The starting design is a 115-residue nanobody (VHH) that sits against a helical surface of a FlgN family protein from Burkholderia.

Target sequence: MTRKEAFSRMLAGLEADRSRCEELRGLLEQQFDAALRRDGSLLMAAGSAIRALVQALGTSHEARRQCARVLAAPKRPASMSELCALLRGAARDALTLEWQSFDALMCECRRLNQRNATVLMSQFEIVQRVLHGESDTYVHP

Starting design: QLQLVESGGGLVQAGGSMRLSCAASRNIDSYFMGWHRQAPGKQRELVAKIGTYLTDYADSVKGRFTISRDNTKNTVYLQMNSLKVEDTAVYYCAAGRGVSGFDYWGQGTQVTVSS

The predicted pose of the binder on its target:
Amino acid sequence: MTRKEAFSRMLAGLEADRSRCEELRGLLEQQFDAALRRDGSLLMAAGSAIRALVQALGTSHEARRQCARVLAAPKRPASMSELCALLRGAARDALTLEWQSFDALMCECRRLNQRNATVLMSQFEIVQRVLHGESDTYVHP
Amino acid sequence: QLQLVESGGGLVQAGGSMRLSCAASRNIDSYFMGWHRQAPGKQRELVAKIGTYLTDYADSVKGRFTISRDNTKNTVYLQMNSLKVEDTAVYYCAAGRGVSGFDYWGQGTQVTVSS
């Protein structure tokens, strides 16, 4: 794989990942609504789709790391900011913009996931108490 | 450049069903696809949208309409059940890279629901 090919694949991958993050954001909102409505069918469907998207983002991350190694060789940047600093002109600007756009969406998705985890954990705690609850608390002889 | 062609519109009685199709001139795997409609004298409104996993609907059509896609045929469908007179509109297929923007539009297909 040439450096030109690595750059092109990296840009295309970040663009696809940005689209994946926009979809993930929508699914996280649907998951939140399903949790509030106690709609188990919709909650399961949203959860399955979220897991599939997270897996795709992970696979894309590994592909991006391979492209970064080719593009930066023989250097080994520790971050995307460092990688972008190795580039010049339009290439640097294009990669920086795509990365910043993707990173912003990832931050928003992390925020929504934390919000959803709070609601879902509360439901888990309620269910746990019913099934094993404070009635399962033993009084020692 | 992406071209979109709608088909399947026509006249249908209230309570009936109709399926719209949207053929794309090239691969649509990476696009959000959507159906919009515009009734006479009204603004165009989003009816349904679909990504790889996300589907979303306007409240007025939830439970009655289903969006789907067949990426191997570069085609998007809108199955419309339990049609109402207020569903009468020109229906447009649209495509874009994000949920908030559609860059490519079809010419539209008329759907008329009679009582």

Each chain is numbered sequentially, without an antibody numbering scheme. All structures and effects on binding described here come from computation, not experiment.

In the binder's CDR2 loop, Thr52, Tyr53 and Leu54 form backbone hydrogen bonds with target Glu23, as Thr55 does with target Gln30. Phe32 of CDR1 rests against the same glutamate, and Val99 of CDR3 has a backbone hydrogen bond with target Glu22. In the framework, Lys62 lies near target Arg37, which is also positively charged.

The first mutant alters CDR3. With Arg97Leu, predicted binding comes out weaker than for the starting design. The arginine only grazes target Glu15, Ser19 and Glu22, yet the leucine mutant cannot be placed reliably on the target. A positive charge may suit this acidic neighborhood even without close contact, and Arg97 stays.

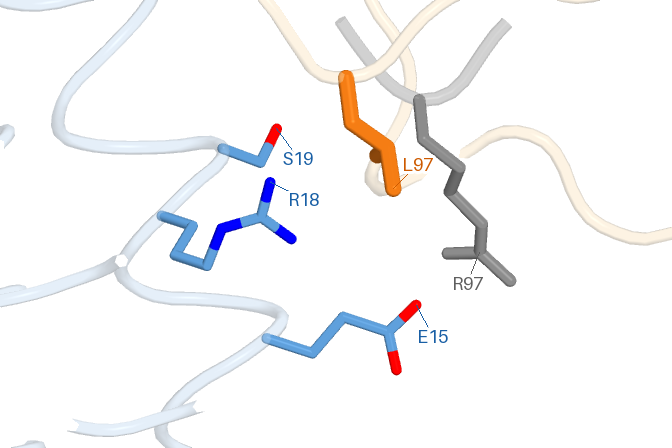
Arg97Leu near target Glu15, Arg18 and Ser19, with the old side chain in gray, the new one in orange and target residues in blue. Throughout, dashed lines are the polar contacts of just the one model drawn; only those that persist from model to model count as bonds in the text.

The binder with Gly51Asn, in CDR2, is predicted to underperform the starting design. Gly51 makes only marginal contact with target Glu23, and the mutant has no well-defined binding position. An added side chain may crowd the loop or alter the backbone just ahead of its hydrogen bonds.

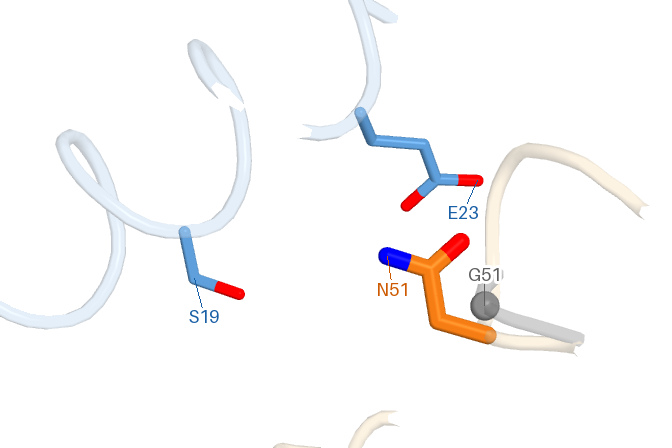
Gly51Asn, overlaid on the earlier design's pose, with target Ser19 and Glu23.

As for Tyr53Val, the binder is expected to end up binding worse. Besides its backbone hydrogen bond, the tyrosine lies against target Glu23, Ala49, Ala52 and Leu53. The mutant's placement is uncertain, but valine is probably too short to span this largely nonpolar patch as an aromatic ring can.

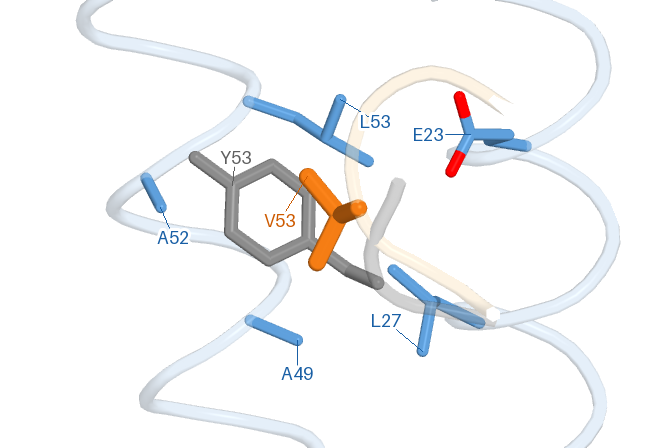
Tyr53Val among target Glu23, Leu27, Ala49, Ala52 and Leu53.

With Thr52Asn in CDR2 and Ser100Asp in CDR3, computed binding comes out stronger than for the starting design. Asn52 keeps the backbone hydrogen bond to target Glu23. Ser100 had no steady partner, whereas Asp100 forms a salt bridge with target Arg25. Elsewhere, binder Tyr53 loses its packing against target Ala49, and binder Leu54 its packing against Glu23. The new charge pair is a plausible source of the gain, but neither mutation is tested alone. Both are carried forward in what is now the best design so far.

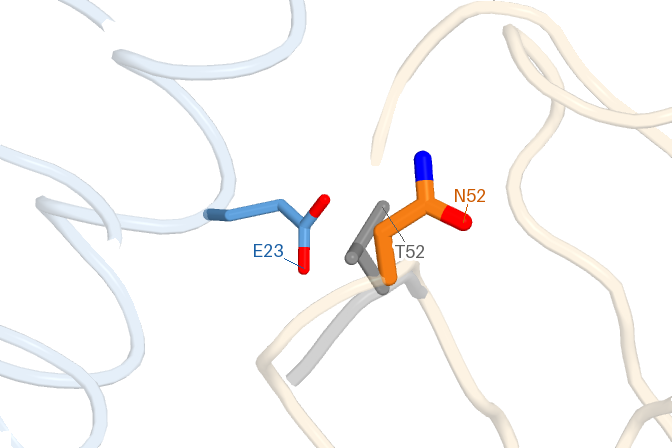
Thr52Asn beside target Glu23.

The binder with Leu54Ala and Asp100Thr is predicted to fall far short of the best design so far. Leu54 had nestled against target Gly26, Leu27 and Gln30, and Asp100 had paired with target Arg25. Alanine offers much less nonpolar surface, threonine has no charge, and no dependable pose emerges. Either mutation, or both, could be responsible.

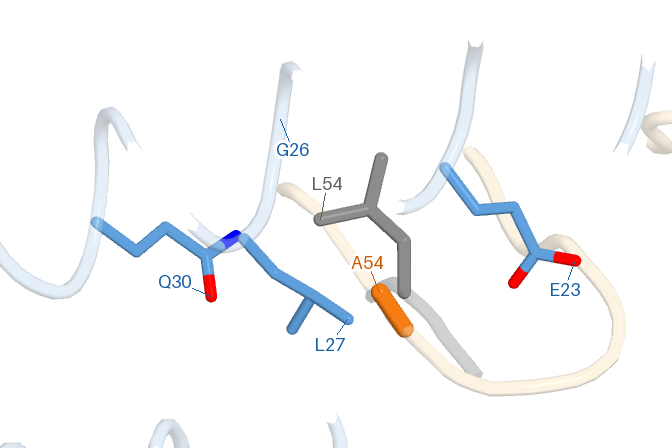
Leu54Ala facing target Glu23, Gly26, Leu27 and Gln30.

As for Phe32Tyr, in CDR1, the modelled binder ends up binding far worse. In the best design so far, the phenylalanine ring leans on target Glu22 and Glu23. Tyrosine adds only a hydroxyl, yet the binding position becomes uncertain. The site may lack room for that group, or may strip it of water without supplying a well-placed partner.

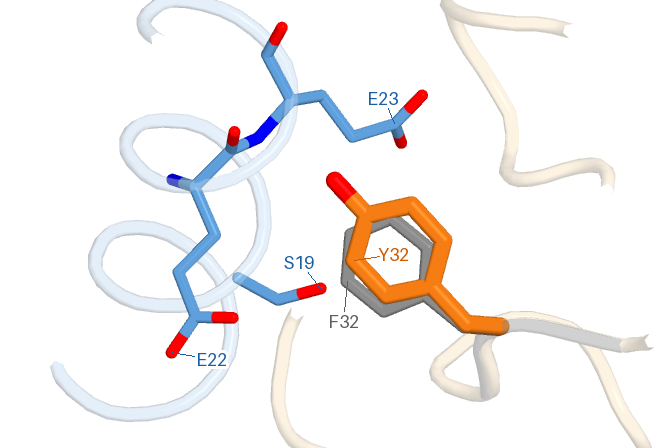
Phe32Tyr, overlaid on the earlier design's pose, with target Ser19, Glu22 and Glu23.

With Leu54Arg, predicted binding comes out far weaker than for the best design so far. Arginine might seem to suit a helix rich in glutamate, but the leucine side chain occupies an uncharged patch formed by target Gly26, Leu27 and Gln30. The mutant finds no convincing fit, which suggests that this immediate environment matters more than the acids nearby.

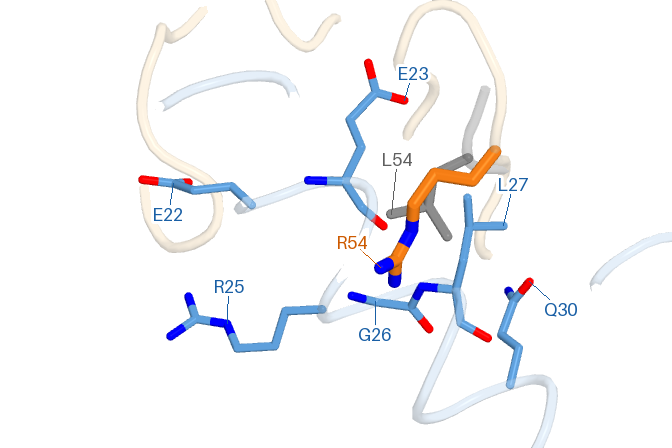
Leu54Arg, overlaid on the earlier design's pose, with target Glu22, Glu23, Arg25, Gly26, Leu27 and Gln30.

The binder with Leu54Val and Asp100Gly is expected to underperform the best design so far by a wide margin. Its contacts cannot be assigned with confidence. Valine is nonpolar but may not reach the target surface that leucine covers, while glycine cannot form the salt bridge to target Arg25 and may loosen CDR3. These effects cannot be separated here.

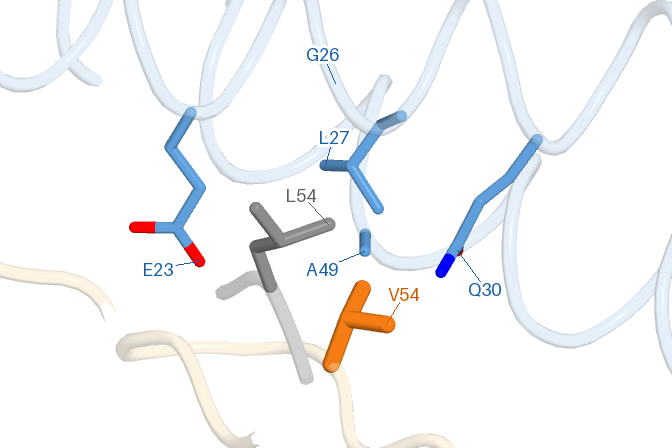
Leu54Val with target Glu23, Gly26, Leu27, Gln30 and Ala49.

As for Gly51Asn combined with Asn52Leu, the binder ends up with far worse computed binding. Both original residues sit by target Glu23, the glycine brushing it and the asparagine making a backbone hydrogen bond, and the mutant has no settled pose. Gly51Asn was already unfavorable in the starting design, so this result says little about leucine at position 52.

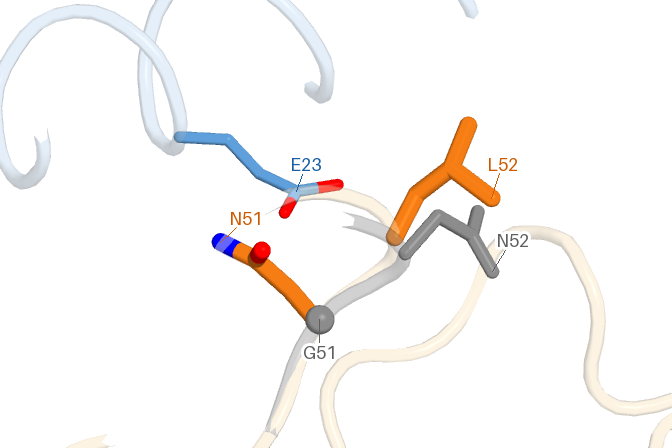
Gly51Asn and Asn52Leu, overlaid on the earlier design's pose, with target Glu23.

With Leu54Lys, modelled binding comes out much weaker than for the best design so far. The leucine's fit against target Gly26, Leu27 and Gln30 gives way to an uncertain placement. Lysine has a long hydrocarbon stem, but it is flexible and ends in a charge, and so is probably a poor substitute for leucine's branched, nonpolar tip.

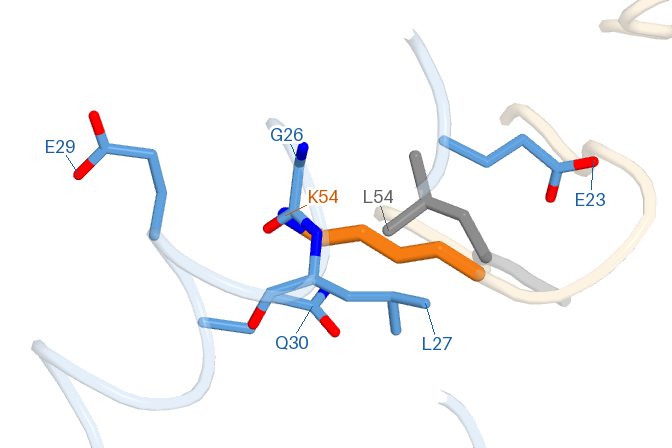
Leu54Lys, overlaid on the earlier design's pose, with target Glu23, Gly26, Leu27, Glu29 and Gln30.

The binder with Leu54Gln is predicted to trail far behind the best design so far. It too lacks a reliable pose. Glutamine is neutral and close to leucine in size, so charge alone cannot explain the results at this position. Target Gly26 has no side chain and leaves a shallow space on the helix, which leucine's shape and hydrophobicity appear to suit.

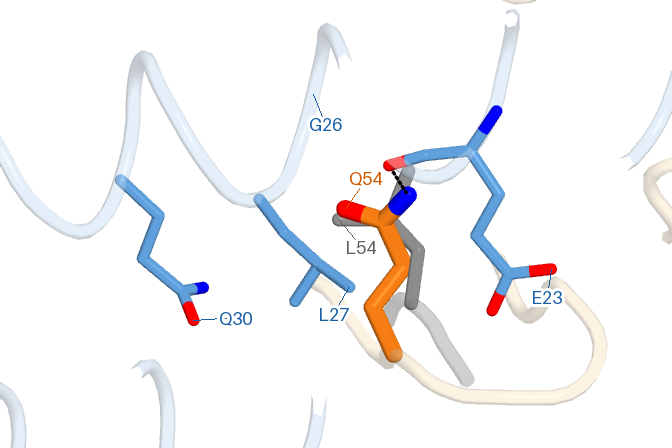
Leu54Gln facing target Glu23, Gly26, Leu27 and Gln30.

As for Thr55Ile, in CDR2, the binder is predicted to end up binding better. Isoleucine retains the backbone hydrogen bond to target Gln30 and gains no packing against the target. Elsewhere, binder Arg97 now lies near the like charge of target Arg18, hardly an obvious benefit. The contacts do not explain the improvement. Ile55 joins Asn52 and Asp100 in the best design so far.

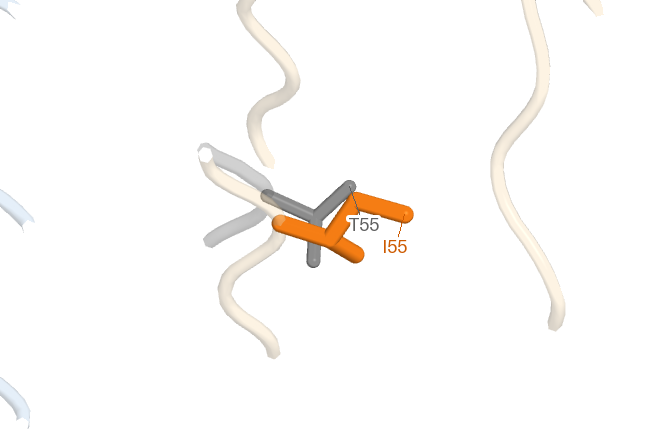
Thr55Ile, with no target residue near enough to be drawn.

With Arg97His, computed binding comes out far weaker than for the best design so far. Despite their like charges, binder Arg97 makes a backbone hydrogen bond with target Arg18. Histidine loses that bond and merely skims target Glu22. Like the leucine tried earlier, it is shorter than arginine and largely uncharged, so reach, positive charge or both may matter here.

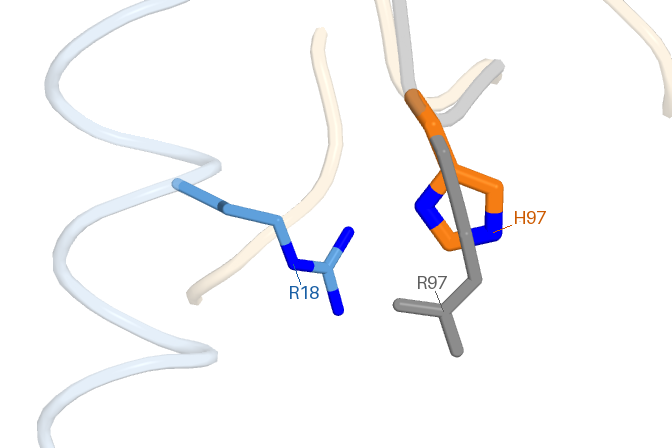
Arg97His beside target Arg18.

The binder with Asn52Lys and Arg97Tyr is expected to underperform the best design so far severely. The original residues make backbone hydrogen bonds with target Glu23 and Arg18, respectively, while the mutant cannot be positioned with any certainty. The result agrees with the other replacements of Arg97, although the lysine may also contribute.

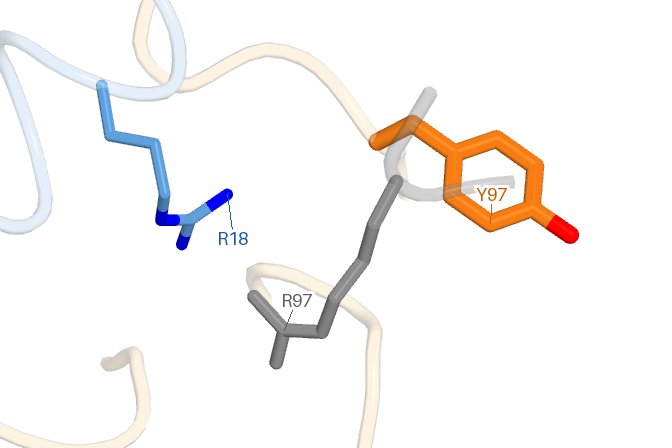
Arg97Tyr beside target Arg18.

As for Asn52Gly together with Val99Ile, predicted binding ends up far worse. Asn52 and Val99 tie CDR2 and CDR3 to target Glu23 and Glu22 through backbone hydrogen bonds, and the mutant yields no trustworthy arrangement. Such bonds depend on loop shape, which a flexible glycine or a bulkier isoleucine could disturb. Neither can be singled out.

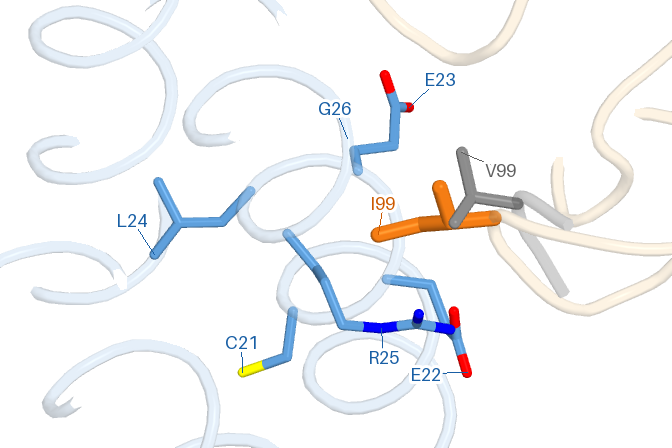
Val99Ile, overlaid on the earlier design's pose, with target residues Cys21 through Gly26.

With Gly98Ser, in CDR3, modelled binding comes out far stronger than for the best design so far. Glycine lies at the edge of contact with target Glu22, and serine only lightly touches Glu22 and Arg25. So small a difference does not account for so large a gain. Serine may act indirectly, restricting the loop and helping to position its neighbors. The mutation is kept.

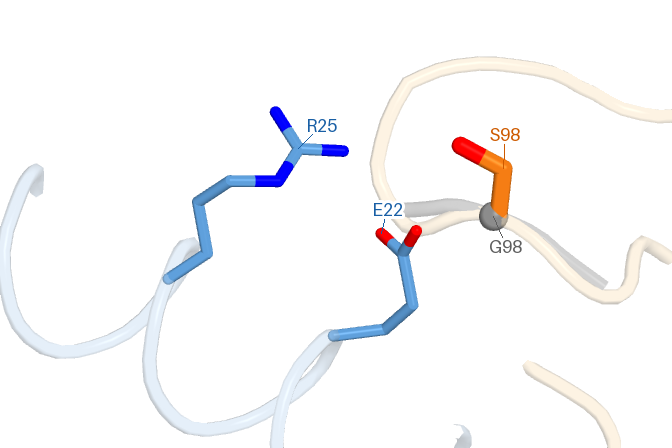
Gly98Ser near target Glu22 and Arg25.

The best design overall therefore carries Thr52Asn, Thr55Ile, Gly98Ser and Ser100Asp. It is predicted to bind far better than the starting design, and its interface is modelled with confidence.

Final design: QLQLVESGGGLVQAGGSMRLSCAASRNIDSYFMGWHRQAPGKQRELVAKIGNYLIDYADSVKGRFTISRDNTKNTVYLQMNSLKVEDTAVYYCAAGRSVDGFDYWGQGTQVTVSS

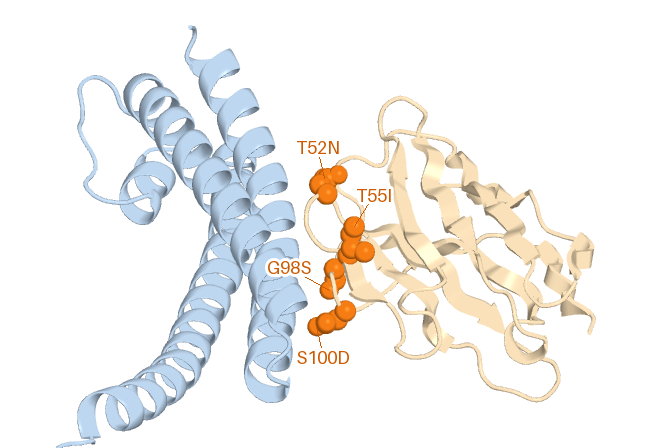
The whole final complex, with the target in pale blue, the binder in pale orange and side chains that differ from the start as orange spheres.

The predictions favor a binder that holds the target's helical face from Glu15 to Gln30 through backbone hydrogen bonds, close packing and salt bridges. Binder residues 52 to 54 bond to target Glu23 and residue 55 to Gln30, while binder Ser30, Arg97 and Val99 bond to target Ser19, Arg18 and Glu22, respectively. For packing, the preferred side chains are phenylalanine at 32 against target Glu22 and Glu23, tyrosine at 53 reaching target Ala52 and Leu53, and leucine at 54 over target Gly26, Leu27 and Gln30. Binder Val99 also rests on Gly26.

In CDR3, the favored design has arginine at 97, which forms a salt bridge with target Glu15 in the final complex, and aspartate at 100, paired with target Arg25. That aspartate is supported together with asparagine at 52. Isoleucine at 55 and serine at 98 each improve predicted binding with little change in their own contacts.

The predictions argue against charged or polar side chains at binder position 54, a hydroxyl on the ring at 32, shortening Tyr53 to valine, enlarging Gly51 to asparagine and giving up Arg97. Other replacements at 52, 54, 99 and 100 fare poorly only as parts of double mutants, so their individual costs remain unknown.